Q: The target is bacterial ribosome hibernation promoting factor: MGTTTISFRHIDPDESLRAYAEEKMARLQKYVEVPLDIHVVLSLERKYRQRVDVMCTLNGTVINAHEVMDDMRAAIDKILDKLERRLIRYREKLKKYREVKPKYTTSFQEQGSAKIIIPRTIDAKPMDHEEAIMQLEASGNSFMIFRDRGKGNVCVVYKRKDGNFSLIETTGKTA

The starting minibinder is: SKADEELKREVQRKVRESPEAKKLAKALIRELKKGDPKKIEEAIKQLQEAIRKIRPQVFIKYLEKREKNQ

Folding the sequences together gives this model.
């Protein structure tokens, strides 16, 4: 489901630090319902300056943070605090979007279609199906719109709740 | 933030360039056409693992560039 990867830079690997960081970072998953990929880099900047850098990837969002302390375990504790606050803010932001405050609303739009009311244009980039799936997985987005490199038609690939993928190919002529 | 968006873009770029991820995505597409749920699940896990390995490599490279610019 979610994962935590620990890397060491400019210091020798330390398995007790790895275990400590893994234990602390695992606590972040409780703040979000989507799988959380966490990458931690433990490093030494200068004599007595311990640095922790973390990249969290979730649902199309990247969160990057760091802390520098004289003690590595203290740095890990402090960055956990920082990341917890960032994830709580992220979660509260999602609540506000879901607690609808319509700027303009018709009953059909709310009942039968997506909540996004502001129209946008996108550039459906040419991709084959493999690239579209790779990019969807890498981004963590719910869907991707692309132009099939072979046929030229517009396609949508999305990840279903059961974990499978669906591909929608539009009919008609390419633009 | 700017740093967050830059990391996101670099991951997307590295995934696009990955021959391993491309091969696994092709395998997933073949399994989706066959419809065996167990093989589809395995193909998805393999692709996810390949992409998961790319993210820390991108992150380390990003940190190296930041050190050089400081």
């Amino acid at each position: 489901m979610g994962t935590t990867t620990i890397s060491f830079r400019h210091i020798d690997p330390d398995e007790s630090l790895r275990a400590y960081a893994e234990e602390k970072m695992a606590r972040l998953q409780k703040y979000v319902e989507v799988p959380l990929d966490i990458h931690v880099v433990l490093s030494l900047e200068r004599k007595y300056r311990q640095r922790v850098d973390v990249m969290c990837t979730l649902n199309g969002t990247v969160i990057n943070a760091h802390e520098v302390m004289d003690d590595m375990r203290a740095a890990i504790d402090k960055i956990l605090d920082k990341l917890e606050r960032r994830l709580i803010r992220y979660r509260e932001k999602l609540k506000k979007y879901r607690e609808v405050k319509p700027k303009y609303t018709t009953s059909f739009q709310e009942q039968g279609s997506a909540k996004i009311i502001i129209p946008r244009t996108i550039d459906a980039k040419p991709m084959d199906h493999e690239e579209a799936i790779m990019q969807l997985e890498a981004s963590g987005n719910s869907f991707m719109i692309f132009r099939d490199r072979g046929k030229g038609n517009v396609c949508v690939v999305y990840k279903r709740k059961d974990g499978n993928f669906s591909l929608i190919e539009t009919t008609g002529k390419t633009a | 933030s700017k740093a967050d968006e830059e990391l996101k873009r670099e991951v997307q770029r590295k995934v696009r360039e990955s021959p391993e991820a491309k091969k696994l995505a092709k395998a997933l597409i073949r399994e989706l056409k066959k419809g065996d749920p167990k093989k589809i699940e395995e193909a998805i896990k393999q692709l996810q693992e390949a992409i998961r390995k790319i993210r820390p490599q991108v992150f380390i490279k990003y940190l190296e560039k930041r050190e050089k610019n400081q």

A: Every structure and binding effect here is computed rather than measured, and may be mistaken.

Q: The binder's Leu63, in helix 3, rests against the target's Val41 and Asp53. Is L63Q a predicted upgrade?

A: No, a large downgrade. The binder has no reliable predicted placement, so Gln63's contacts are unknown. A polar amide probably makes a poor cover for the greasy Val41.

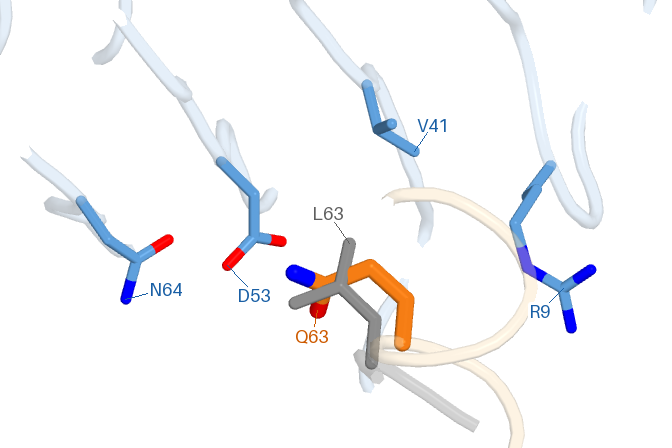
L63Q near the target's Val41 and Asp53, with the old side chain gray, the new one orange and target residues blue. In every panel, a dashed line is a polar contact in that particular model; the discussion ignores those that don't recur across predictions.

Q: Leu28, in the binder's helix 2, touches the target's Phe165. Is the L28F variant expected to bind less well than the starting design?

A: No, about as well, so Leu28 stays. The ring keeps Phe165 and reaches the target's Ile133, but the extra contact brings no clear benefit.

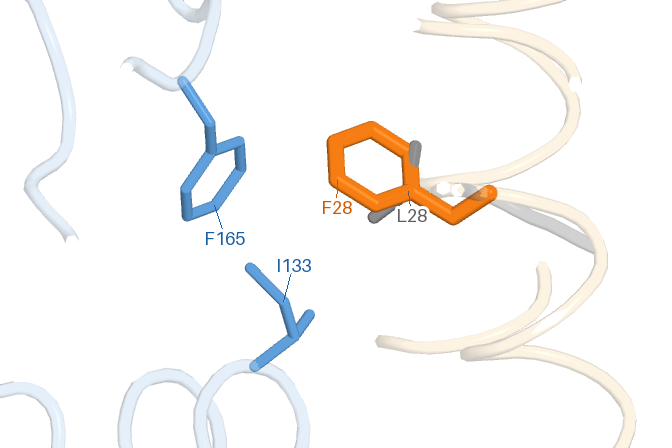
L28F beside the target's Ile133 and Phe165.

Q: The binder's Arg55, in helix 3, forms a salt bridge with the target's Asp37, touches His39 and hydrogen-bonds to the backbone of Glu137 and Ala138. Is R55K likely to make the binder stickier?

A: Yes, predicted stickier, and this becomes the working design. Lys55 gives up the Glu137 bond, keeps the rest and fits closer against Asp37. A slimmer positive side chain may suit this spot better.

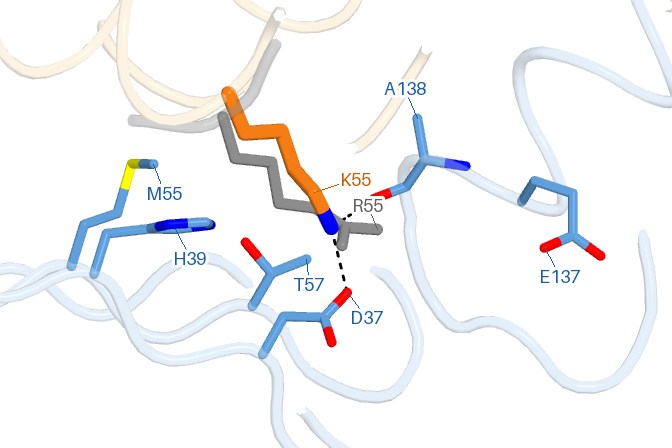
R55K among the target's Asp37, His39, Glu137 and Ala138.

Q: The binder's Lys26, in helix 2, lies against the target's Glu130. True or false: K26E is predicted to bind less tightly than the working design.

A: False; predicted binding is roughly equal, and Lys26 is kept. Glu26 still touches Glu130 despite their like charges, suggesting that charge matters little here.

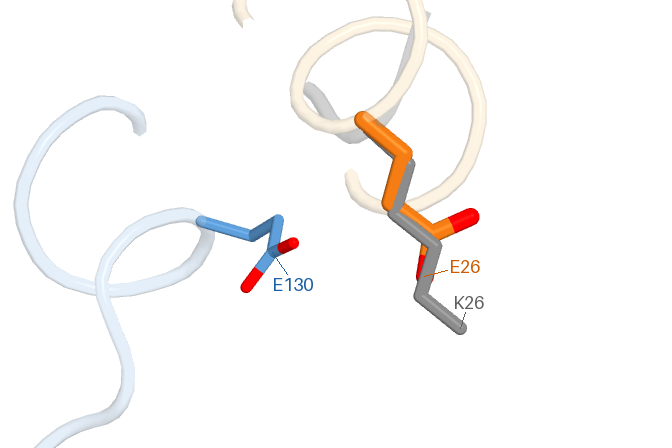
K26E next to the target's Glu130.

Q: Back to the binder's Leu28, against the target's Phe165. If L28I were built, would it be expected to beat the working design?

A: Probably not; they'd be even, so Leu28 remains. Ile28 meets the target's Ile133 and Phe165, as phenylalanine does. The site seems to accept various hydrophobic shapes.

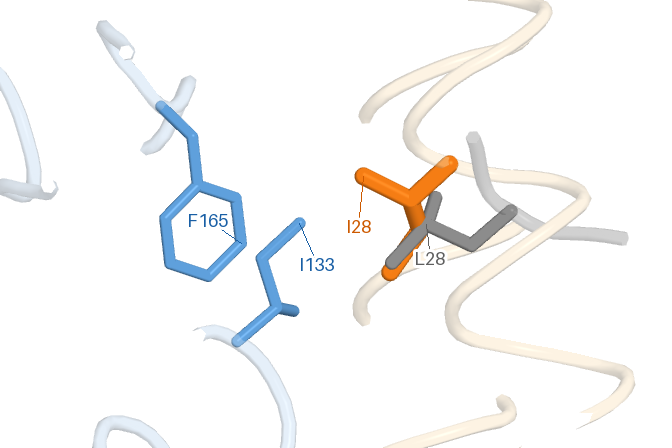
L28I with the target's Ile133 and Phe165.

Q: The binder's Pro56, in helix 3, touches the target's His39. Is P56Y a predicted upgrade?

A: Yes, an upgrade, and it joins R55K in the working design. Tyr56 lies against the target's Ser7 instead. That contact may help, as may removing proline, which lacks the backbone hydrogen a helix uses for bonding.

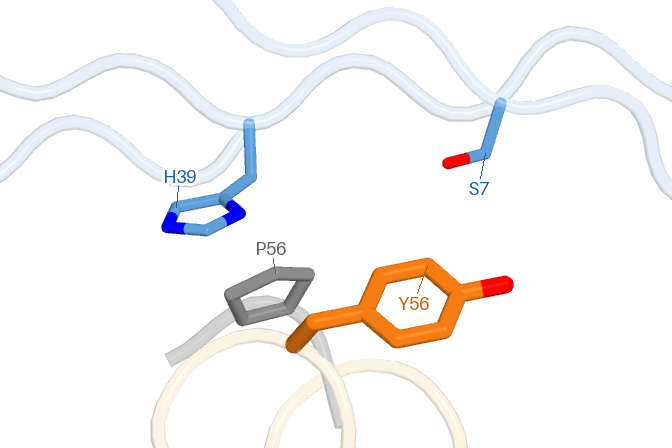
P56Y near the target's Ser7 and His39.

Q: With the binder's Tyr56 now against the target's Ser7, is the Y56S variant expected to bind less well?

A: No, it is predicted to bind better, so the working design takes serine. Ser56 only grazes the target's Thr5, Ser7 and His39, while the binder's Lys55 gains a hydrogen bond to the target's Thr57. Since both replacements beat proline, its removal probably matters more than the ring's contact.

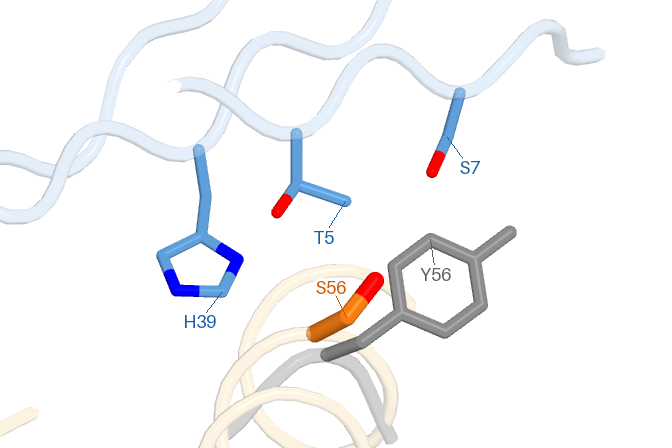
Y56S facing the target's Thr5, Ser7 and His39.

Q: Leu7, in the binder's helix 1, nestles against the target's Met55, Val62 and Asn64. Is L7A likely to make the binder stickier?

A: No, likely far less sticky, so Leu7 stays. Ala7 makes no lasting contact, and the binder's Asp4 loses its hydrogen bond to the target's Asn64 backbone. A methyl group seems too short to anchor the helix on this largely hydrophobic patch.

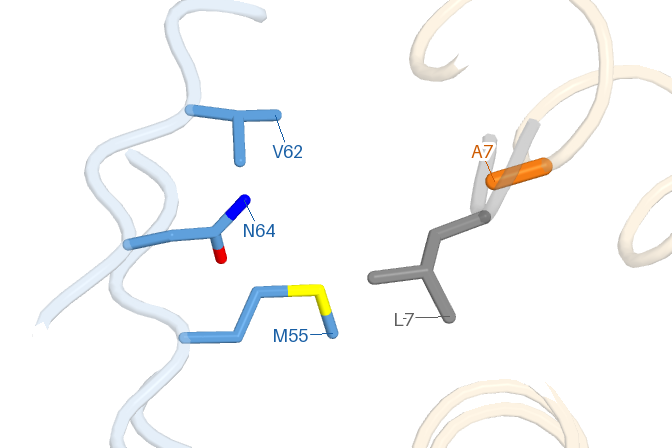
L7A opposite the target's Met55, Val62 and Asn64.

Q: The binder's Ile29, in helix 2, meets the target's His129, Glu130 and Ile133. True or false: I29V weakens predicted binding.

A: False; it comes out roughly equal, and Ile29 is retained. The shorter valine reaches only Glu130, so the other contacts appear dispensable.

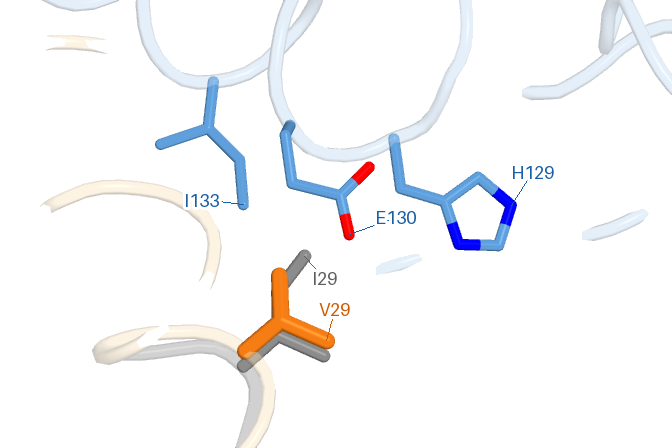
I29V by the target's His129, Glu130 and Ile133.

Q: The binder's Ile51, in helix 3, sits against the target's Met134, Glu137 and Ala138. Would I51F, if built, be expected to outdo the working design?

A: Probably not; it would fall short, so Ile51 stays. Phe51 loses Ala138, and the binder's Val15 parts from the target's Met134 and Gln135. The bulky ring may disturb how helix 1 fits alongside.

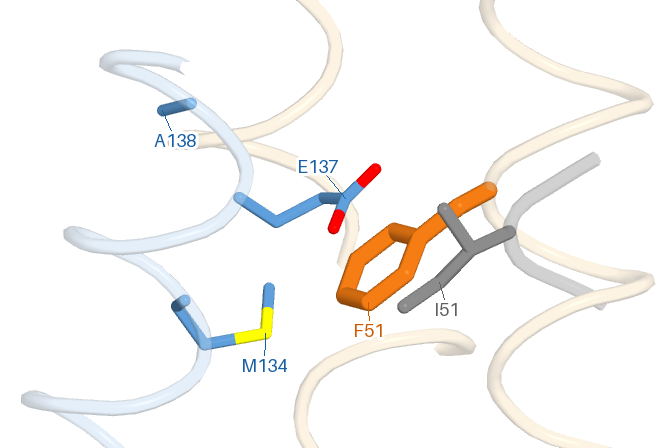
I51F with the target's Met134, Glu137 and Ala138.

Q: The binder's Leu32, in helix 2, touches the target's Asn164 and Phe165. Is L32I a predicted upgrade?

A: No, more of a sidegrade, and it is not adopted. Ile32 just brushes Phe165, which suggests close contact here is optional.

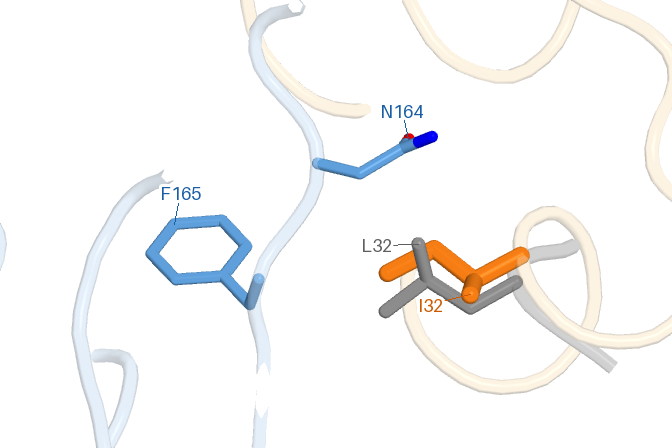
L32I near the target's Asn164 and Phe165.

Q: Glu67, near the end of the binder's helix 3, forms a salt bridge with the target's Arg9. Is the E67P variant predicted to bind less well?

A: Yes, less well, so Glu67 remains. Pro67 has no persistent target contact. Losing the charge pair and distorting the helix could both contribute; this design cannot separate them.

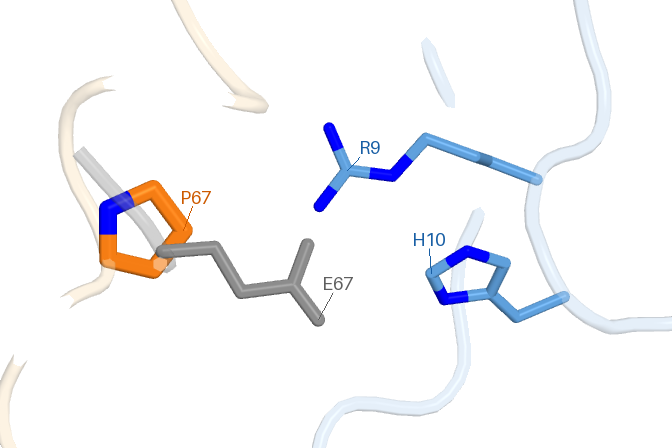
E67P beside the target's Arg9 and His10.

Q: The binder's Phe59, in helix 3, covers the target's His39, Val41, Asp53, Val54 and Met55. Is F59L likely to make the binder stickier?

A: No, likely unchanged, and Phe59 is kept. Leu59 still reaches His39, Val41 and Met55, so hydrophobic cover seems to matter more than an aromatic ring.

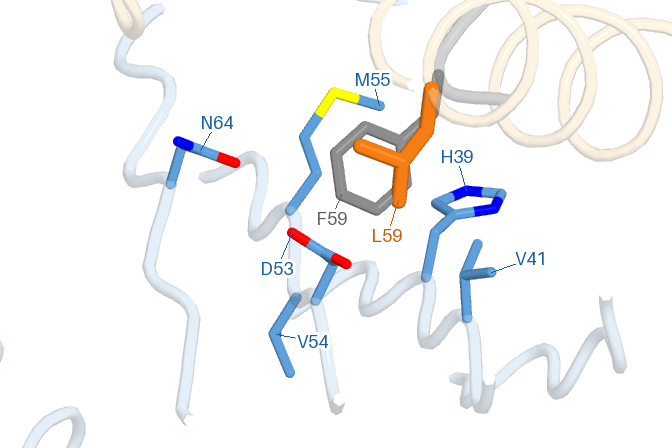
F59L over the target's His39, Val41, Asp53 and Met55.

Q: The binder's Ala25, in helix 2, lies against the target's Glu130 and Met134. True or false: A25E is predicted to bind less tightly.

A: True, far less tightly, so Ala25 stays. The binder shifts position, with Glu25 hydrogen-bonding to the target's Ser142 and touching Phe143. The original site probably cannot fit a larger, negative side chain beside Glu130.

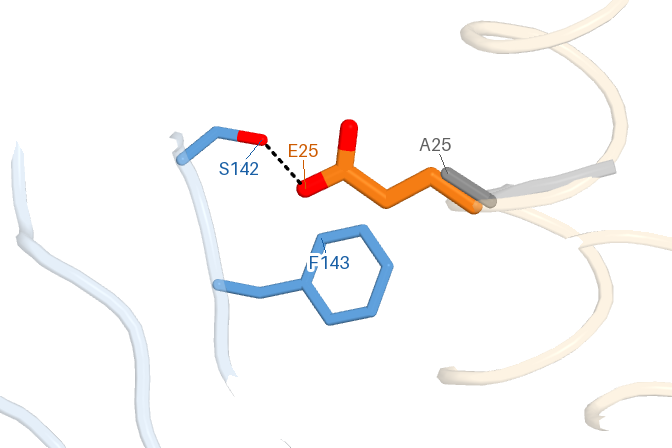
A25E near the target's Ser142 and Phe143, with the old binder laid onto the new pose.

Q: The binder's Lys55 pairs with the target's Asp37, touches His39, and hydrogen-bonds to Thr57 and the Ala138 backbone. If built, would K55Y be expected to beat the working design?

A: Probably not; it would fall far short, so Lys55 remains. Tyr55 touches the target's His39, Met55 and Thr57 and keeps the Ala138 bond, but loses the salt bridge and the Thr57 bond. The positive charge shared by lysine and arginine looks important.

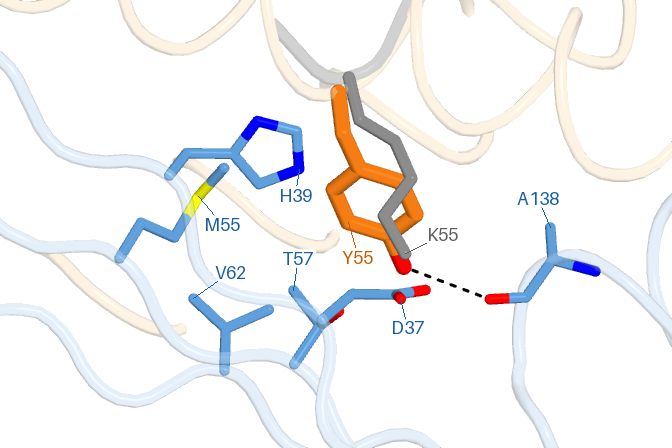
K55Y among the target's Asp37, His39, Met55, Thr57 and Ala138.

Q: The binder's Arg16, in helix 1, leans on the target's Glu131. Is R16A a predicted upgrade?

A: No, a sidegrade, and Arg16 stays. Ala16 only skims the target's Glu131 and Gln135, so the long side chain apparently adds little.

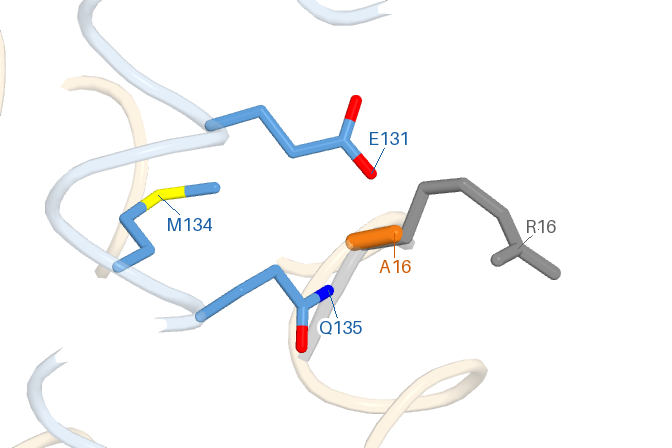
R16A near the target's Glu131 and Gln135.

Q: Which design comes out best overall?

A: The one carrying R55K and P56S, predicted to bind far better than the start: SKADEELKREVQRKVRESPEAKKLAKALIRELKKGDPKKIEEAIKQLQEAIRKIKSQVFIKYLEKREKNQ

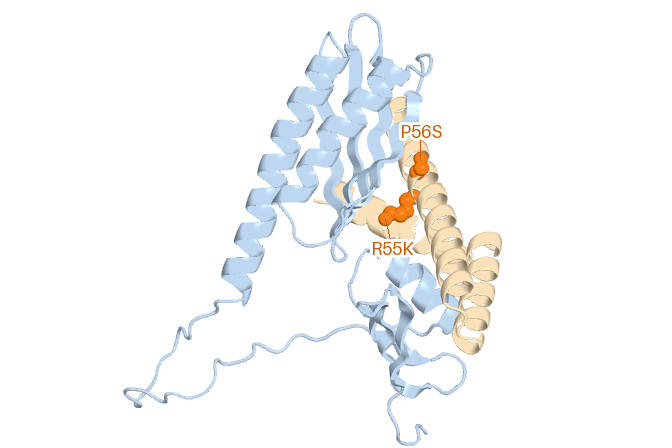
The final complex, with the target pale blue, the binder pale orange and side chains that differ from the start as orange spheres.

Q: What does this target want from a binder?

A: The predictions favor hydrophobic side chains on the target's strands: the binder's Leu7 against Met55 and Val62, Leu63 against Val41, and phenylalanine or leucine at 59. Against the target's helix around Met134, they favor a small Ala25 and a moderately sized Ile51 on the binder. They also favor the binder's Lys55 pairing with the target's Asp37, its Glu67 with the target's Arg9, and serine at 56. Binder positions 16, 26, 28, 29 and 32 tolerate the changes tried.

The predictions argue against shrinking Leu7, making Leu63 polar, putting glutamate at 25 or an aromatic ring at 51 or 55, and placing proline at 56 or 67.